How can a small helical protein grip a surface that mixes greasy side chains, charges and exposed backbone? Nonpolar groups gain from burial, while polar groups give up water and need partners in return. That was the problem posed by our target, a putative restriction endonuclease domain-containing protein from Gammaproteobacteria. All structures and binding effects here were model predictions, not experimental findings.

The target: MSVAAEKMHISEADYLEWESRAKDKHEYIAGEIFAMAGASERHNRIAGNLFFHLRLATRGHSCRVFMADMKLRVAMHRSYYYPDVMLVCDDSDQHPIYKTAPCFIAEVLSPSTANIDQREKWLHYRDIPSLRYYLLVDADHLNARLLTRAGKDRWTEQHLDREDIVEIACGDAHLTLGLDDLYEDTGLLI

The starting binder, a 66-residue minibinder: RRRRDPEQRLINLQAFLWIALKRLEAALSSPDAGSPAGIEEIEEILEQILAILAAIEEFRRRHPRR

Every substitution was made in the binder, on the best design so far, which I'll call the incumbent.

## Trial 1: Positions 4 and 16

We began with R4L+F16K. Arg4, in the binder's opening loop, had no steady contact, while Phe16, on its first helix, lay against the target's Met8, His9 and Ile10. The pair was predicted to enhance affinity and became the incumbent.

Leu4 rested on the target's Glu32 and Phe34. Lys16 still touched Met8 and Ile10, and hydrogen-bonded to the backbone of Ala5, Glu6 and Met8. Lysine offers a greasy stem and a hydrogen-bonding tip, though either substitution could have supplied the gain.

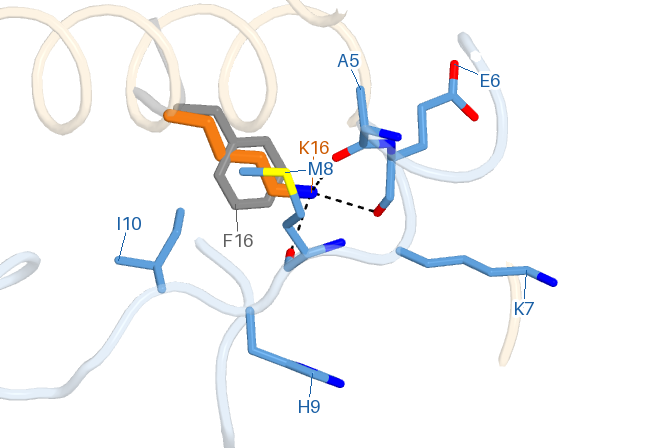
F16K beside target residues Ala5 to Ile10, with the old side chain gray, the new one orange and the target's residues blue. Only one of the repeated predictions is pictured each time, with dashes for its possible hydrogen bonds; the discussion ignores those that don't recur across predictions.

## Trial 2: Positions 4 and 9

L4Q+R9S replaced that leucine and a first-helix arginine salt-bridged to the target's Glu6. In predicted binding, this was a step backward from the incumbent.

Neither newcomer held a contact, and the binder's Lys16 lost its bond to Glu6. Losing the salt bridge may have mattered, but the two effects weren't separated.

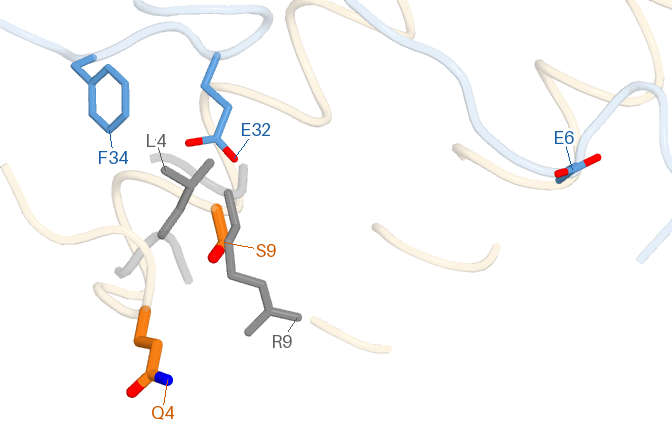
L4Q+R9S with the target's Glu6, Glu32 and Phe34.

## Trial 3: Positions 18 and 51

Next came W18N+A51I. The binder's Trp18, on the first helix, nestled against the target's Glu17, Trp18 and Arg21; Ala51, on the second, grazed Met1 and Ala5. Modelled affinity was reduced.

Asn18 touched the target's tryptophan and hydrogen-bonded to Arg21, Ile51 met Ala4, Ala5 and Met8, and the binder shifted. The missing ring or the added bulk could have been responsible.

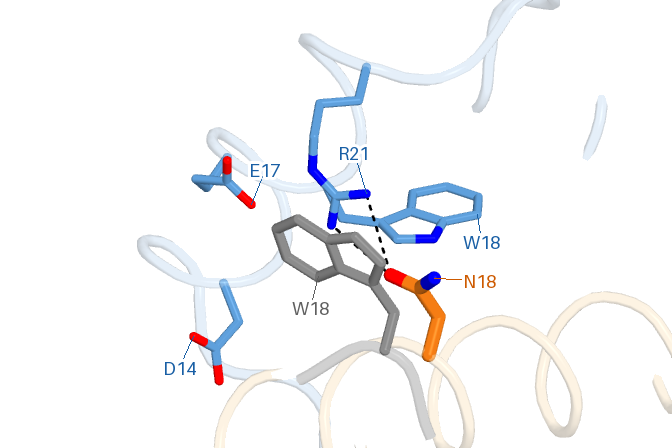
W18N with the target's Asp14, Glu17, Trp18 and Arg21.

## Trial 4: Position 13

L13F exchanged a first-helix leucine lying against the target's Ala5 and Glu6. It had essentially no effect on computed binding.

Phenylalanine touched the same two residues, so its ring apparently offered nothing extra.

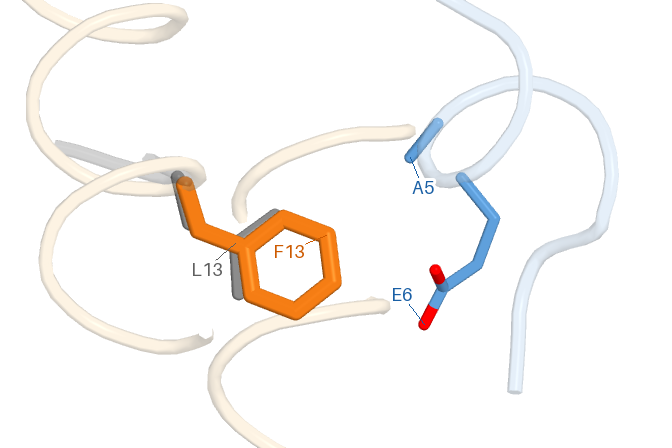
L13F with the target's Ala5 and Glu6.

## Trial 5: Position 18

W18R changed only the tryptophan that met the target's Glu17, Trp18 and Arg21. With it, the models suggested, the binder might well bind far less avidly.

Arg18 merely brushed the target's tryptophan. I'd infer that this patch favors a broad aromatic face, which neither arginine nor asparagine supplied. Positive charge near the target's Arg21 may have added to the cost.

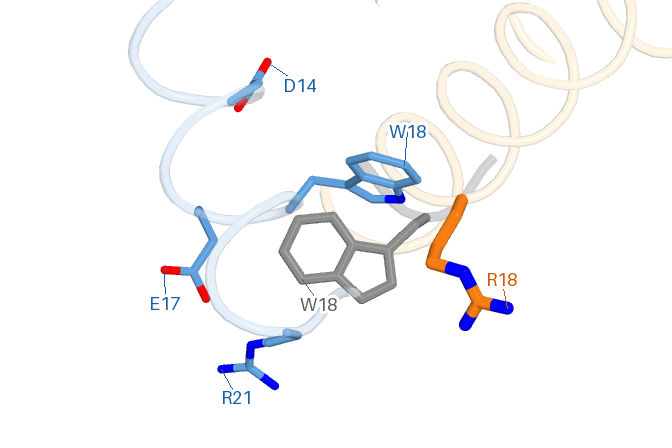
W18R with the target's Asp14, Glu17, Trp18 and Arg21.

## Trial 6: Position 16

K16V replaced the lysine that bonded to the target's backbone and leaned on Met8 and Ile10. The prediction marked it as affinity-reducing.

Val16 kept both nonpolar contacts but made no hydrogen bonds, and the binder's second helix lost touches on the target's Ser2 and Met8. Valine's short reach and poor fit in helices may both have counted.

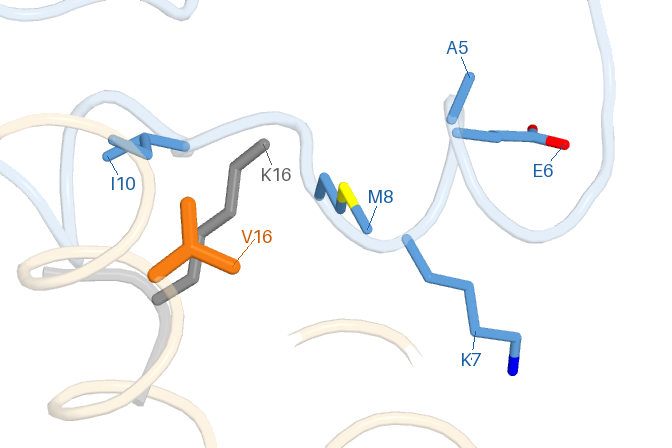
K16V with the target's Ala5 to Met8 and Ile10.

## Trial 7: Positions 16 and 19

K16R+I19V changed that same lysine and Ile19, a helical turn along, which sat on the target's Ile10 and Asp14. For predicted binding, this was neither a gain nor a loss.

Arg16 touched Met8 and Ile10 without the backbone bonds, and Val19 met Met8 and Asp14. The binder's Ala20 and Arg23 also reached Met8, perhaps compensating.

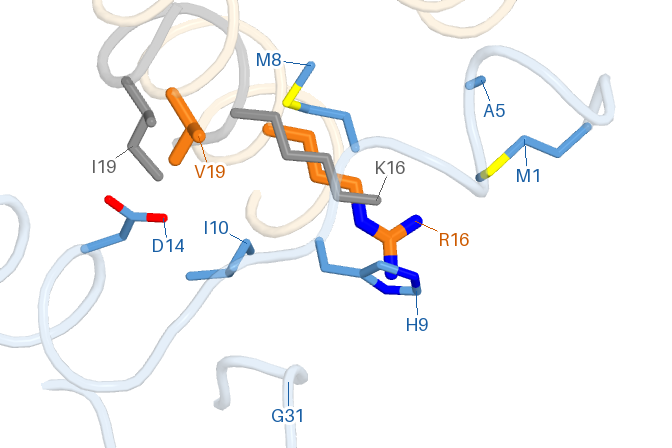
K16R+I19V with nearby target residues, including Met8, Ile10 and Asp14.

## Trial 8: Position 19

I19G removed the side chain resting on the target's Ile10 and Asp14. Computed affinity fell.

Gly19 scarcely reached Asp14, and the binder's Trp18 lost contact with the target's Arg21. Glycine probably left a hollow, and may have loosened the helix.

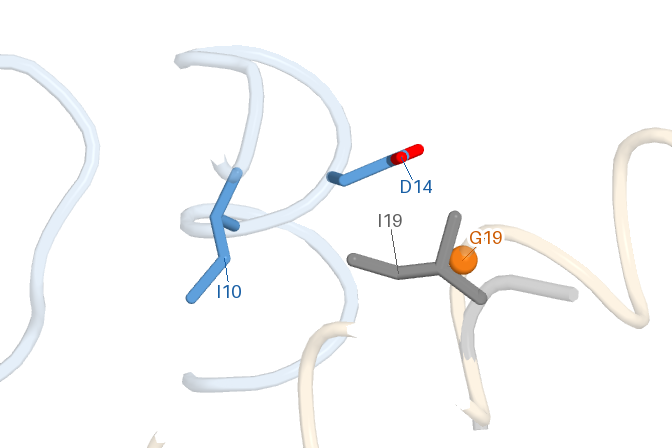
I19G with the target's Ile10 and Asp14.

## Trial 9: Positions 16 and 55

K16L+A55S altered the backbone-bonding lysine and a second-helix alanine touching the target's Ser2. The pair left predicted binding about where it was.

Leu16 lay on the target's Met8 and Ile10, while Ser55 hydrogen-bonded to Ser2's backbone. Lysine's bonds thus looked dispensable here, whether because leucine packed well enough or because serine compensated.

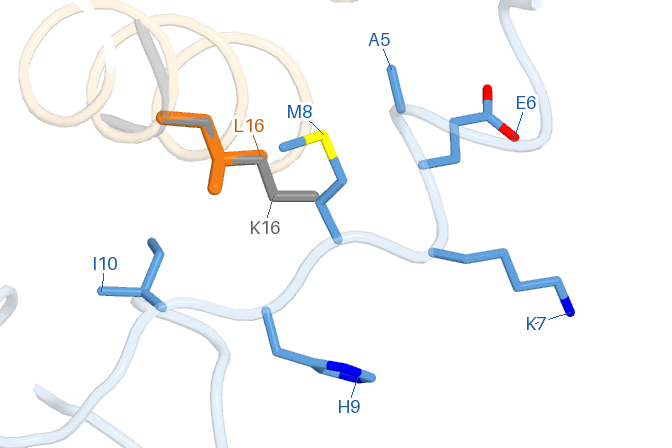
K16L with the target's Ala5 to Ile10.

## Trial 10: Position 1

R1M replaced the binder's first residue, which only skimmed the target's Ile29. With it, the binder was expected to bind much as before.

Met1 settled against the target's Glu120, but a contact from a presumably mobile chain end may be worth little.

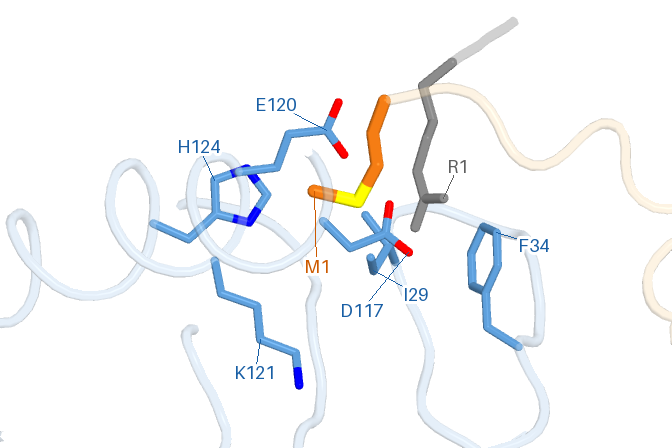
R1M with nearby target residues, including Ile29, Phe34 and Glu120.

## Trial 11: Position 19

I19A trimmed the isoleucine on the target's Ile10 and Asp14 to a methyl group. This was modelled as affinity-reducing.

Ala19 retained only Asp14, and the binder's Trp18 again lost the target's Arg21. Since alanine suits helices, missing nonpolar bulk best explained both this and the glycine result; valine had plausibly kept enough.

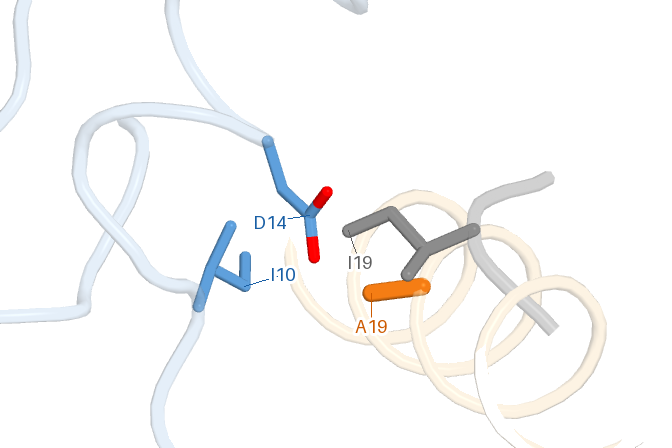
I19A with the target's Ile10 and Asp14.

## Trial 12: Positions 22 and 58

In K22R+E58Q, the outgoing first-helix lysine formed a salt bridge with the target's Glu17, close to the like-charged Arg21; the second-helix glutamate hardly met Ser2. Predicted binding neither gained nor lost ground.

Arg22 preserved both the attraction and the repulsion. Gln58 added a hydrogen bond to Ser2, perhaps just trading one with water.

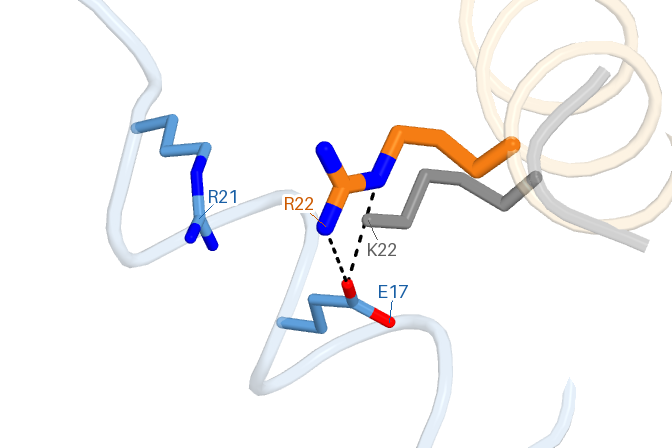
K22R with the target's Glu17 and Arg21.

## Trial 13: Positions 16 and 22

K16N+K22L replaced two lysines, one bonded to the target's backbone and the other paired with its Glu17. Affinity was predicted to drop.

Asn16 still touched Met8 and Ile10 but kept only the backbone bond to Met8, and Leu22 lost the salt bridge. Either could have hurt, although asparagine, like valine, may simply have been too short.

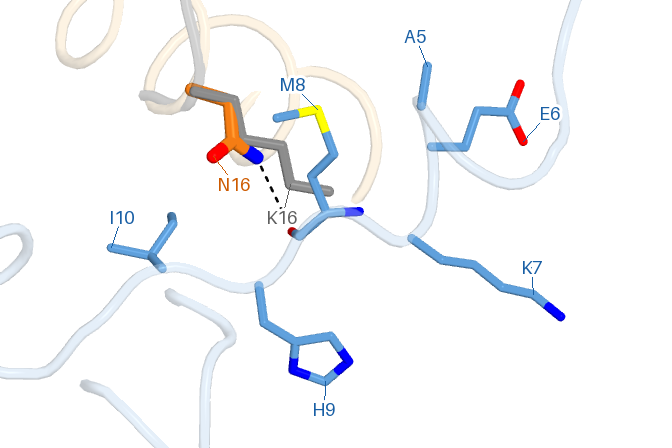
K16N with the target's Ala5 to Ile10.

## Trial 14: Positions 1 and 4

R1L+L4N changed the opening loop, where Arg1 grazed the target's Ile29 and Leu4 covered Glu32 and Phe34. It made no appreciable difference to computed binding.

Leu1 just brushed the target's Ile116, and Asn4 found no lasting partner. Leu4 therefore seemed expendable, hinting that positions 16 and 9 had mattered more in the first and second trials, respectively.

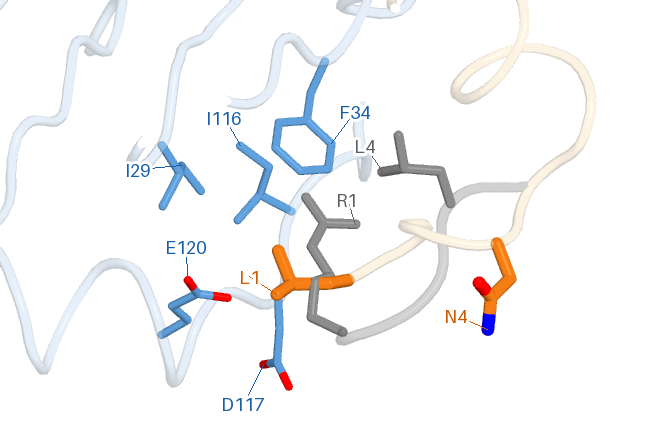
R1L+L4N, with the old binder laid onto the new pose, near the target's Ile29, Phe34, Ile116, Asp117 and Glu120.

## Trial 15: Position 8

Q8E put a negative charge on the first helix, where Gln8 lay against the target's Phe34 and Ala35 and hydrogen-bonded to Ala35's backbone. The predictions suggested that the binder might well bind far more avidly, and it became the incumbent.

Glu8 made the same contacts, so these didn't explain the gain. A carboxylate may accept a stronger hydrogen bond from a backbone NH, but that is conjecture.

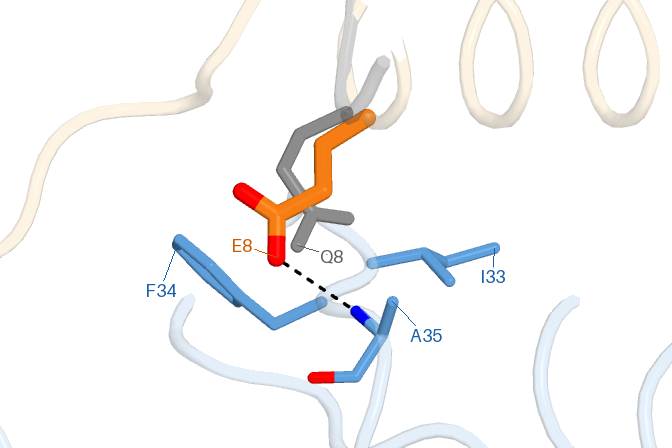
Q8E with the target's Ile33, Phe34 and Ala35.

## What the target wants

The best design carried R4L+Q8E+F16K. It was predicted to bind far better than the start, with a confidently modelled interface.

Its sequence: RRRLDPEERLINLQAKLWIALKRLEAALSSPDAGSPAGIEEIEEILEQILAILAAIEEFRRRHPRR

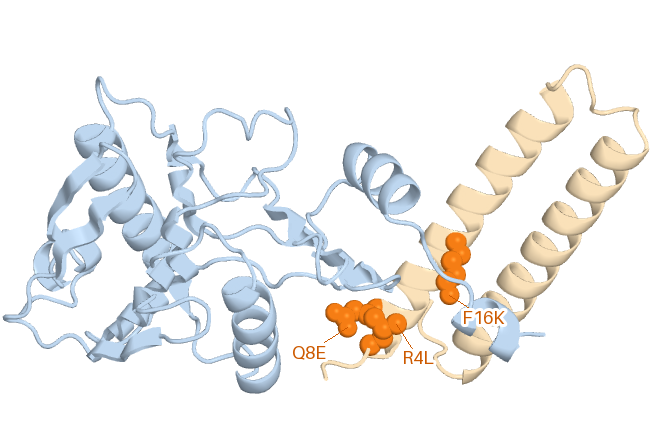
The final complex, with the target pale blue, the binder pale orange and side chains that differ from the start as orange spheres.

The binder's first helix carried most of the interface. The predictions favor glutamate at position 8, beside the target's Phe34 and Ala35, tryptophan at 18 against the target's Trp18 and Arg21, and a branched nonpolar residue at 19 over Ile10 and Asp14. At 16 they favor lysine, reaching past Met8 and Ile10 to the backbone, though arginine and leucine were tolerated in paired substitutions.

More tentatively, they favor positive charge at 9 and 22, facing the target's Glu6 and Glu17. The binder's Asn12 bonded to the target's Ile33 backbone, and its Gln48 and Ile52 touched Met8, but these went untested. Changes at the binder's tip and at 13 made little difference.

The models argue against short side chains at 16, glycine or alanine at 19, and above all giving up the aromatic ring at 18.